The target is an anti-sigma factor antagonist from Actinomadura.

Target sequence: MNLSLRTGPAERVAVVHIGGEIDIACADGMRDHLMAALRAAEDALVVDFAGVEFMDCSGLRALVAARARAEFLRKRLYLASVPERVQRIIRLGGLDGAFAYCNEAAVPDHVLS

Starting minibinder sequence: SSDKEFDELQKRLKARLNRTFKYLKKFDSEEAKRVIEEGKRRLKAIIKKGEKFKKEGRKEEFDEEFDRLNFFLTAALEILKLKERLENLKKIAN

Computed backbone of the complex, before any changes:
Amino acid sequence: MNLSLRTGPAERVAVVHIGGEIDIACADGMRDHLMAALRAAEDALVVDFAGVEFMDCSGLRALVAARARAEFLRKRLYLASVPERVQRIIRLGGLDGAFAYCNEAAVPDHVLS
Amino acid sequence: SSDKEFDELQKRLKARLNRTFKYLKKFDSEEAKRVIEEGKRRLKAIIKKGEKFKKEGRKEEFDEEFDRLNFFLTAALEILKLKERLENLKKIAN
């Protein structure tokens, strides 16, 4: 398992930094981490993919679960710094229109509106 | 050389795919066996295409072929996991 997870300090917007490889061995752990970060954030969660080297369908399923939870909690979920390889996996899943994106892990103005 | 780089890439990609096969084998079901067999057929086809990709220096396209196959296998794996969870929920509800 080569997954790293780190949540930065934030009250309104939480940022989770992901690194390494996301596969079936660690996807459930990633999902649980994202769920906890969503509960702690008042408004939004940003998932930062800058350090992600690989993701498969198990990782994609974890993101879908996080999006569903965000909708239930009436919070926003954004993906940031998504590498082309990860974007390819999202497209393979038919989900390229299913997520909101932002350009950086910092809180963009449109997230606060 | 570029030939050595391509061979190293193929080795890494095959190793990742073999890890996915290992997870599929844990289900010990006819559906999992069919998925594994289809996966092996597709892998053989990708390796055959790999000689052309190697000659043409098309490492990204070769990498994409492995990503497509691994996505198929892991999608099937997630479906198998979901079916198992649903069967367990039905037992609890009864």

All structures and effects described here are computer predictions, unconfirmed by experiment.

The first step put arginine in place of the binder's Tyr23, and predicted affinity was far lower. The tyrosine had rested against the target's Ile24. With arginine, the binder could not be placed reliably on the target, leaving no contacts to explain the drop. The starting design was kept.

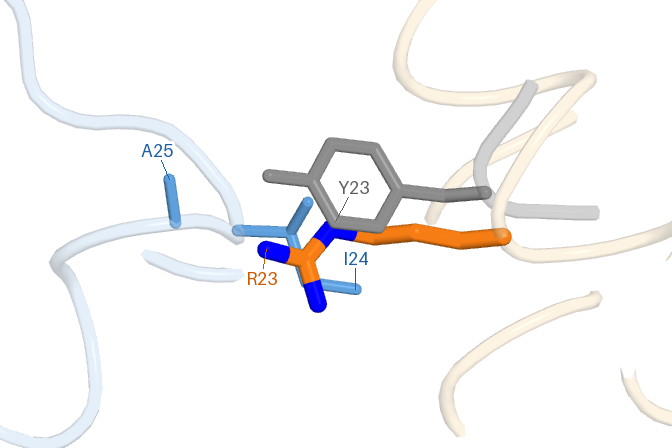
Arginine (orange) in place of the binder's Tyr23 (gray), with the target's Ile24 and Ala25 in blue. Each close-up shows one of several predicted models, with close polar atoms joined by dashes; the text counts only contacts that most of the models share.

Leucine in place of the binder's Glu78 raised predicted affinity. The glutamate had formed a hydrogen bond with the target's Ser58 and a salt bridge with Arg61. Leucine lay against both, and against Cys57. Nonpolar contact apparently suited this patch well enough to outweigh those polar bonds and a lost hydrogen bond from the binder's Thr74. This became the best design so far.

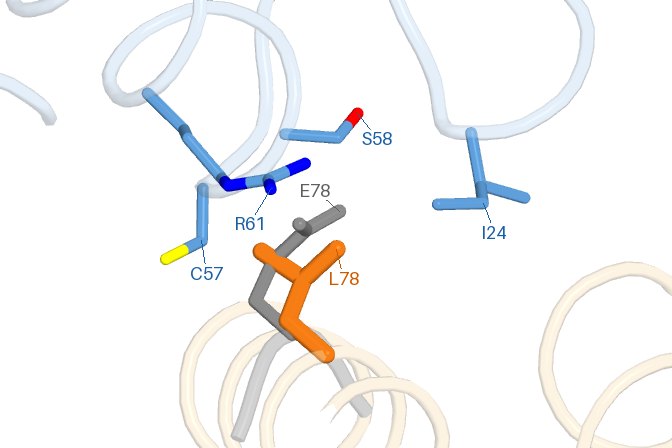
Leucine in place of Glu78, with the target's Cys57, Ser58 and Arg61.

With glutamate in place of the binder's Arg16, predicted affinity was essentially unchanged. Arginine had paired with the target's Glu21 but sat near the similarly charged Arg85. Glutamate paired with Arg85 instead and still touched Phe54, while the binder's Glu60 and Glu64 lost salt bridges to the target's Arg88. Gains and losses seemed to cancel, and the mutation was dropped.

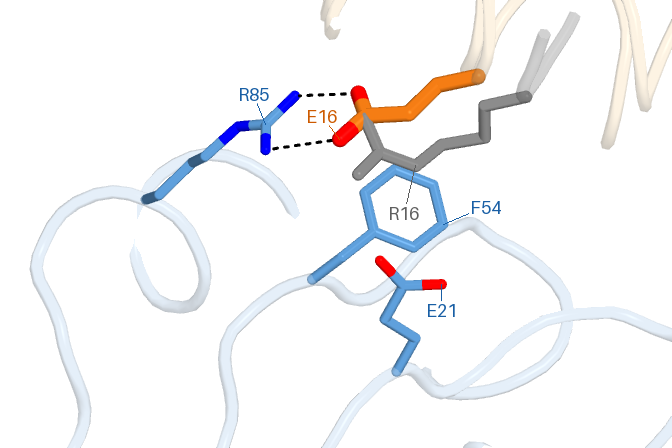
Glutamate in place of Arg16, with the target's Glu21, Phe54 and Arg85.

Serine in place of the binder's Thr74 was expected to help. Threonine had touched the target's Asp56, Cys57 and Ser58. Serine gave up Ser58 but restored the hydrogen bond to the Cys57 backbone, and the binder's Asn70 and Ala75 gained contacts with the target's Phe54 and Cys57, respectively. Shedding a methyl group may have let the helix settle more snugly. Ser74 joined Leu78 in the best design so far.

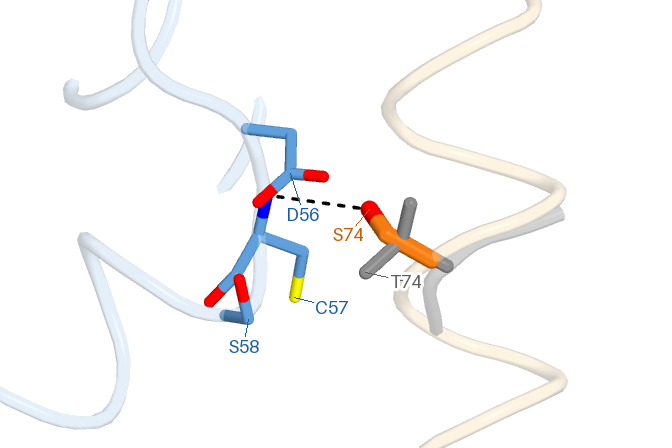
Serine in place of Thr74, with the target's Asp56, Cys57 and Ser58.

Isoleucine in place of the binder's Leu13 gave lower predicted affinity. Both side chains only grazed the target's Arg85, so the contacts did not account for the difference. Isoleucine branches close to the backbone and is less favorable in helices than leucine, which may have mattered. Leucine stayed.

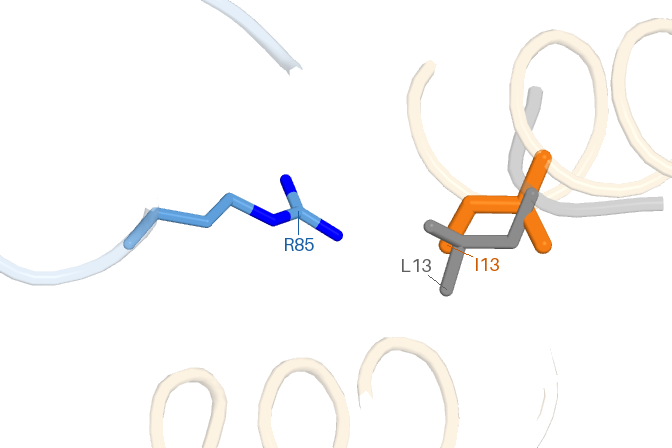
Isoleucine in place of Leu13, with the target's Arg85.

The next step, serine in place of the binder's Asp67, left predicted affinity about level. Aspartate had made salt bridges to the target's Arg85 and Arg88, whereas serine lay against Arg88 and hydrogen-bonded to it. A neutral polar group seemed an adequate substitute, perhaps because surface salt bridges compete with water. Without a gain, it was not adopted.

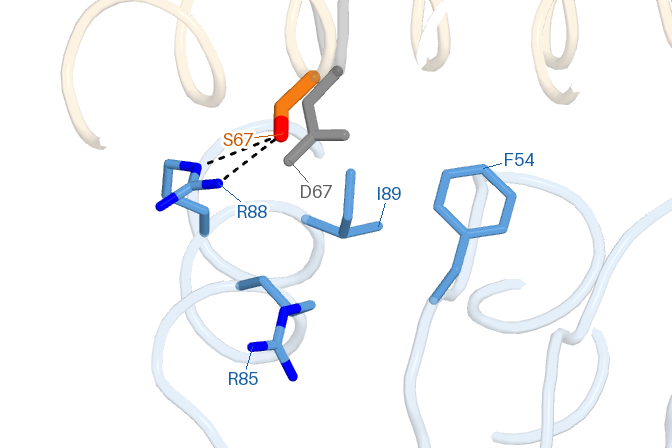
Serine in place of Asp67, with the target's Arg85 and Arg88.

Arginine in place of the binder's Glu60 made little difference to predicted affinity. The glutamate's salt bridge to the target's Arg88 gave way to one with Glu84, with the new positive charge uncomfortably near Arg88. The binder's Lys81 also came into contact with the target's Ile24. With opposite charges close together, this part of the target probably offered a partner for either sign. Glu60 was retained.

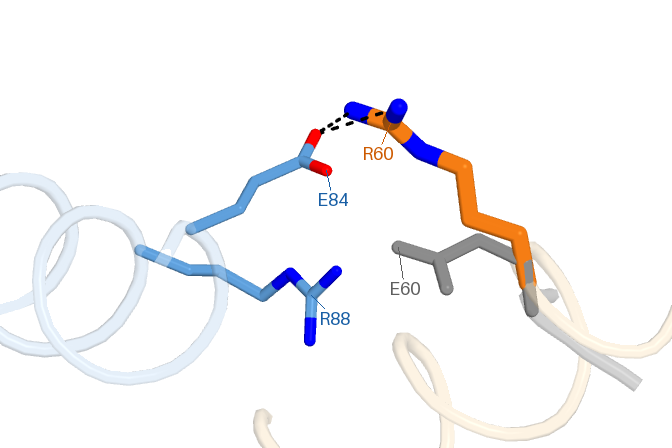
Arginine in place of Glu60, with the target's Glu84 and Arg88.

Tryptophan in place of the binder's Arg19 was expected neither to help nor to hurt. Salt bridges to the target's Glu21 and Asp23 were exchanged for ring contacts with Asp23 and Ala25. The binder's Arg16 picked up a salt bridge to that same Asp23, which may have helped compensate. The best design so far kept Arg19.

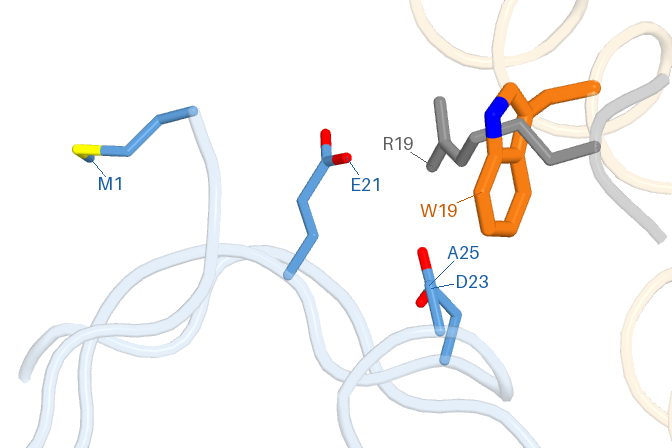
Tryptophan in place of Arg19, with the target's Glu21, Asp23 and Ala25.

Predicted affinity fell sharply with aspartate in place of the binder's Arg16. Like the earlier glutamate, aspartate touched the target's Phe54 and paired with Arg85. Unlike glutamate, it also put its negative charge near the target's Glu21, formerly the arginine's partner. Since glutamate had been tolerated, charge alone was an unlikely cause; the shorter side chain may have been unable to avoid the repulsion. The mutation was discarded.

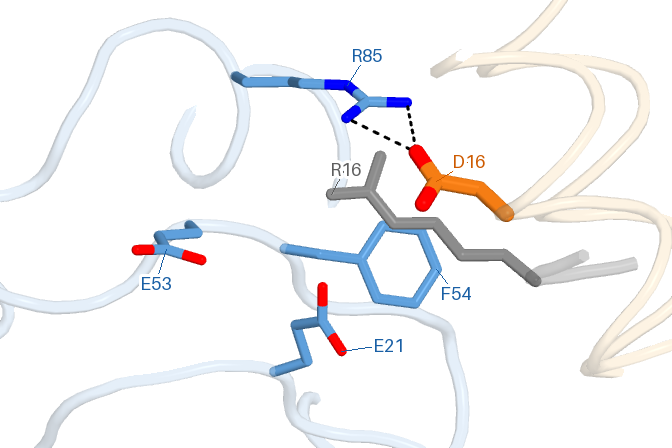
Aspartate in place of Arg16, with the target's Glu21, Phe54 and Arg85.

Tyrosine in place of the binder's Arg16 produced higher predicted affinity. It gave up the salt bridge to the target's Glu21 but removed the repulsion with Arg85. The tyrosine lay against the target's Glu21, Ile22, Asp23 and Phe54 and hydrogen-bonded to the backbones of Ile22 and Asp56. A neutral ring with a hydroxyl probably suited these loops by offering both broad contact and polar anchoring.

Along the same helix, the binder's Leu9 reached the target's Phe54 and its Arg12 paired with the target's Glu53, although the contacts recently gained by Asn70 and Ala75 were lost. The best design so far now carried Tyr16, Ser74 and Leu78.

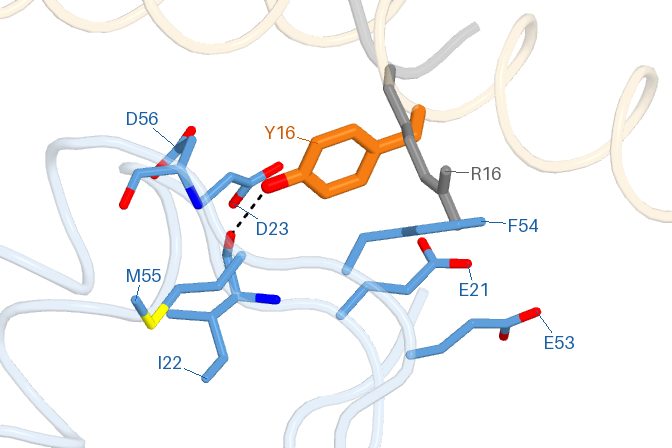
Tyrosine in place of Arg16, with the target's Glu21, Ile22, Asp23, Phe54 and Asp56.

Serine in place of the binder's Asp67 was then tried with Tyr16 present, and predicted affinity again held steady. A hydrogen bond to the target's Arg88 once more replaced the salt bridges, and the binder's Leu13 and Asp63 stopped packing against the target's Arg85. The repeat suggested that this charge was dispensable, but Asp67 stayed.

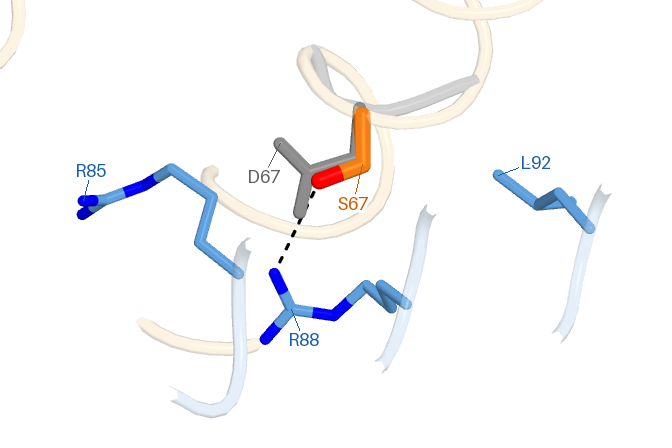
Serine in place of Asp67, with the target's Arg85, Arg88 and Leu92.

Phenylalanine in place of the binder's Tyr23 had no appreciable effect on predicted affinity. Tyrosine had by now been touching the target's Asp23 and Ile24, with a hydrogen bond to Asp23. Phenylalanine, lacking the hydroxyl, leaned on Ile24 and Ala25 instead. That bond apparently added little, and the mutation was not carried forward.

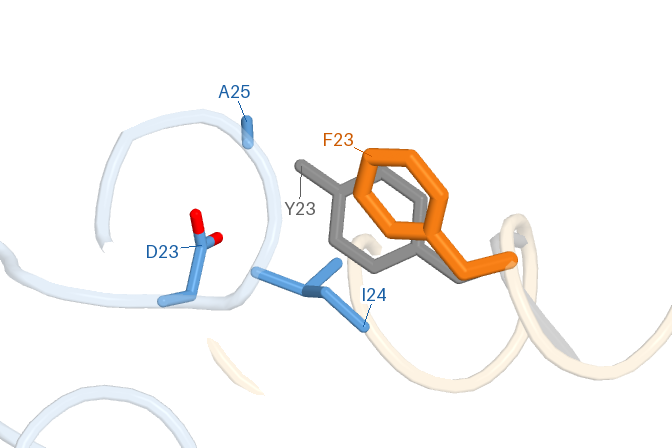
Phenylalanine in place of Tyr23, with the target's Asp23, Ile24 and Ala25.

Glutamate in place of the binder's Leu13 was expected to hurt badly. In the best design so far, leucine lay against the target's Phe54 and Arg85. Glutamate formed a salt bridge to Arg85 but lost Phe54. The binder's Leu9 also left Phe54, and its Arg12 parted from the target's Glu53 and moved near Arg85. Together with the isoleucine result, this suggested that both the shape and the nonpolar character of leucine helped seat the first helix. Leu13 was kept.

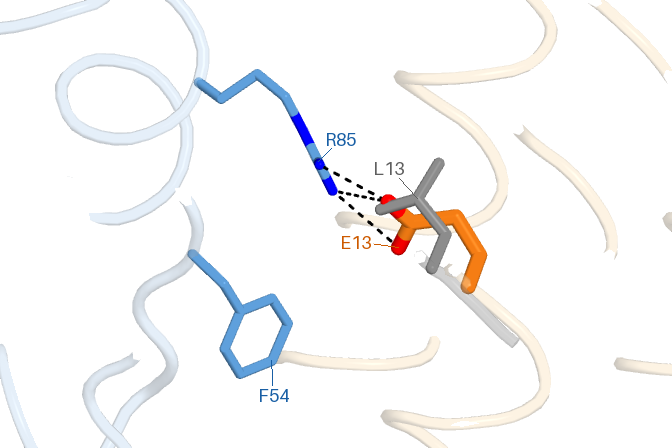
Glutamate in place of Leu13, with the target's Phe54 and Arg85.

Aspartate in place of the binder's Tyr23 left predicted affinity much as it was. The ring contacts and the hydrogen bond to the target's Asp23 disappeared, leaving only a faint touch on Ile24. A ring therefore seemed unnecessary here. The earlier drop with arginine remained unexplained, though it had occurred in the starting design, before any other mutations. Tyr23 stayed.

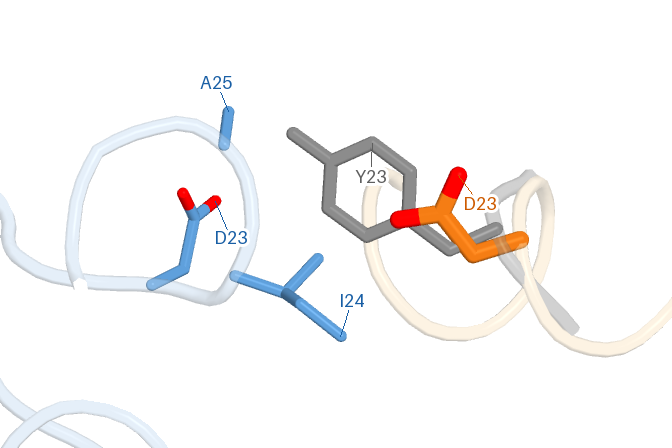
Aspartate in place of the binder's Tyr23, with the target's Asp23, Ile24 and Ala25.

With arginine in place of the binder's Lys81, predicted affinity hardly moved. Arginine preserved the lysine's contact with the target's Ile24 and added a salt bridge to Asp28. That pair, at the edge of the site, was probably too exposed to contribute much, and the mutation was set aside.

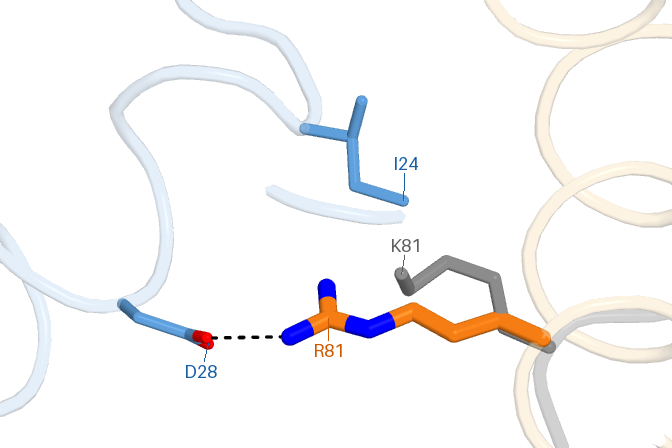
Arginine in place of Lys81, with the target's Ile24 and Asp28.

Aspartate in place of the binder's Phe71 made predicted affinity far lower. The ring had nestled among the target's Cys57, Ile89, Leu92 and Gly93, and with aspartate no trustworthy binding arrangement emerged. A short, charged side chain would leave this nonpolar patch unfilled and be costly to bury, so the binder had probably lost an anchor. Phe71 was retained.

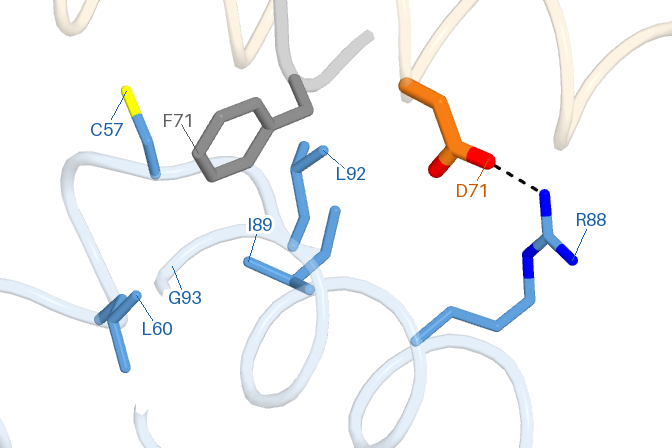
Aspartate in place of Phe71, with the target's Cys57, Ile89, Leu92 and Gly93.

The best design overall had tyrosine in place of Arg16, serine in place of Thr74 and leucine in place of Glu78. Its predicted affinity was far higher than that of the starting design, and its interface was modelled with confidence.

Final sequence: SSDKEFDELQKRLKAYLNRTFKYLKKFDSEEAKRVIEEGKRRLKAIIKKGEKFKKEGRKEEFDEEFDRLNFFLSAALLILKLKERLENLKKIAN

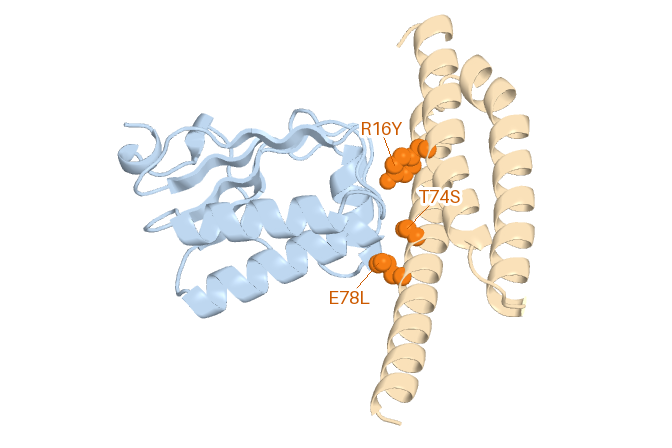
The final complex, with the target in pale blue, the binder in pale orange and the mutated side chains as orange spheres.

For this target, the predictions favored nonpolar packing supported by hydrogen bonds to the target's backbone. On the binder's third helix, that meant phenylalanine at 71 against the target's Cys57, Ile89, Leu92 and Gly93, a small serine at 74 bonding to the Cys57 backbone, and leucine at 78 against Cys57, Ser58 and Arg61. On the first helix, it meant tyrosine at 16 bonding to the backbones of the target's Ile22 and Asp56, and leucine at 13 beside Phe54 and Arg85.

Binder positions 19, 60, 67 and 81 tolerated the substitutions tried, and position 23 accepted phenylalanine or aspartate, but none of these raised predicted affinity, even with a new salt bridge. The predictions argued against aspartate at 16 or 71, glutamate or isoleucine at 13 and, at least in the starting design, arginine at 23.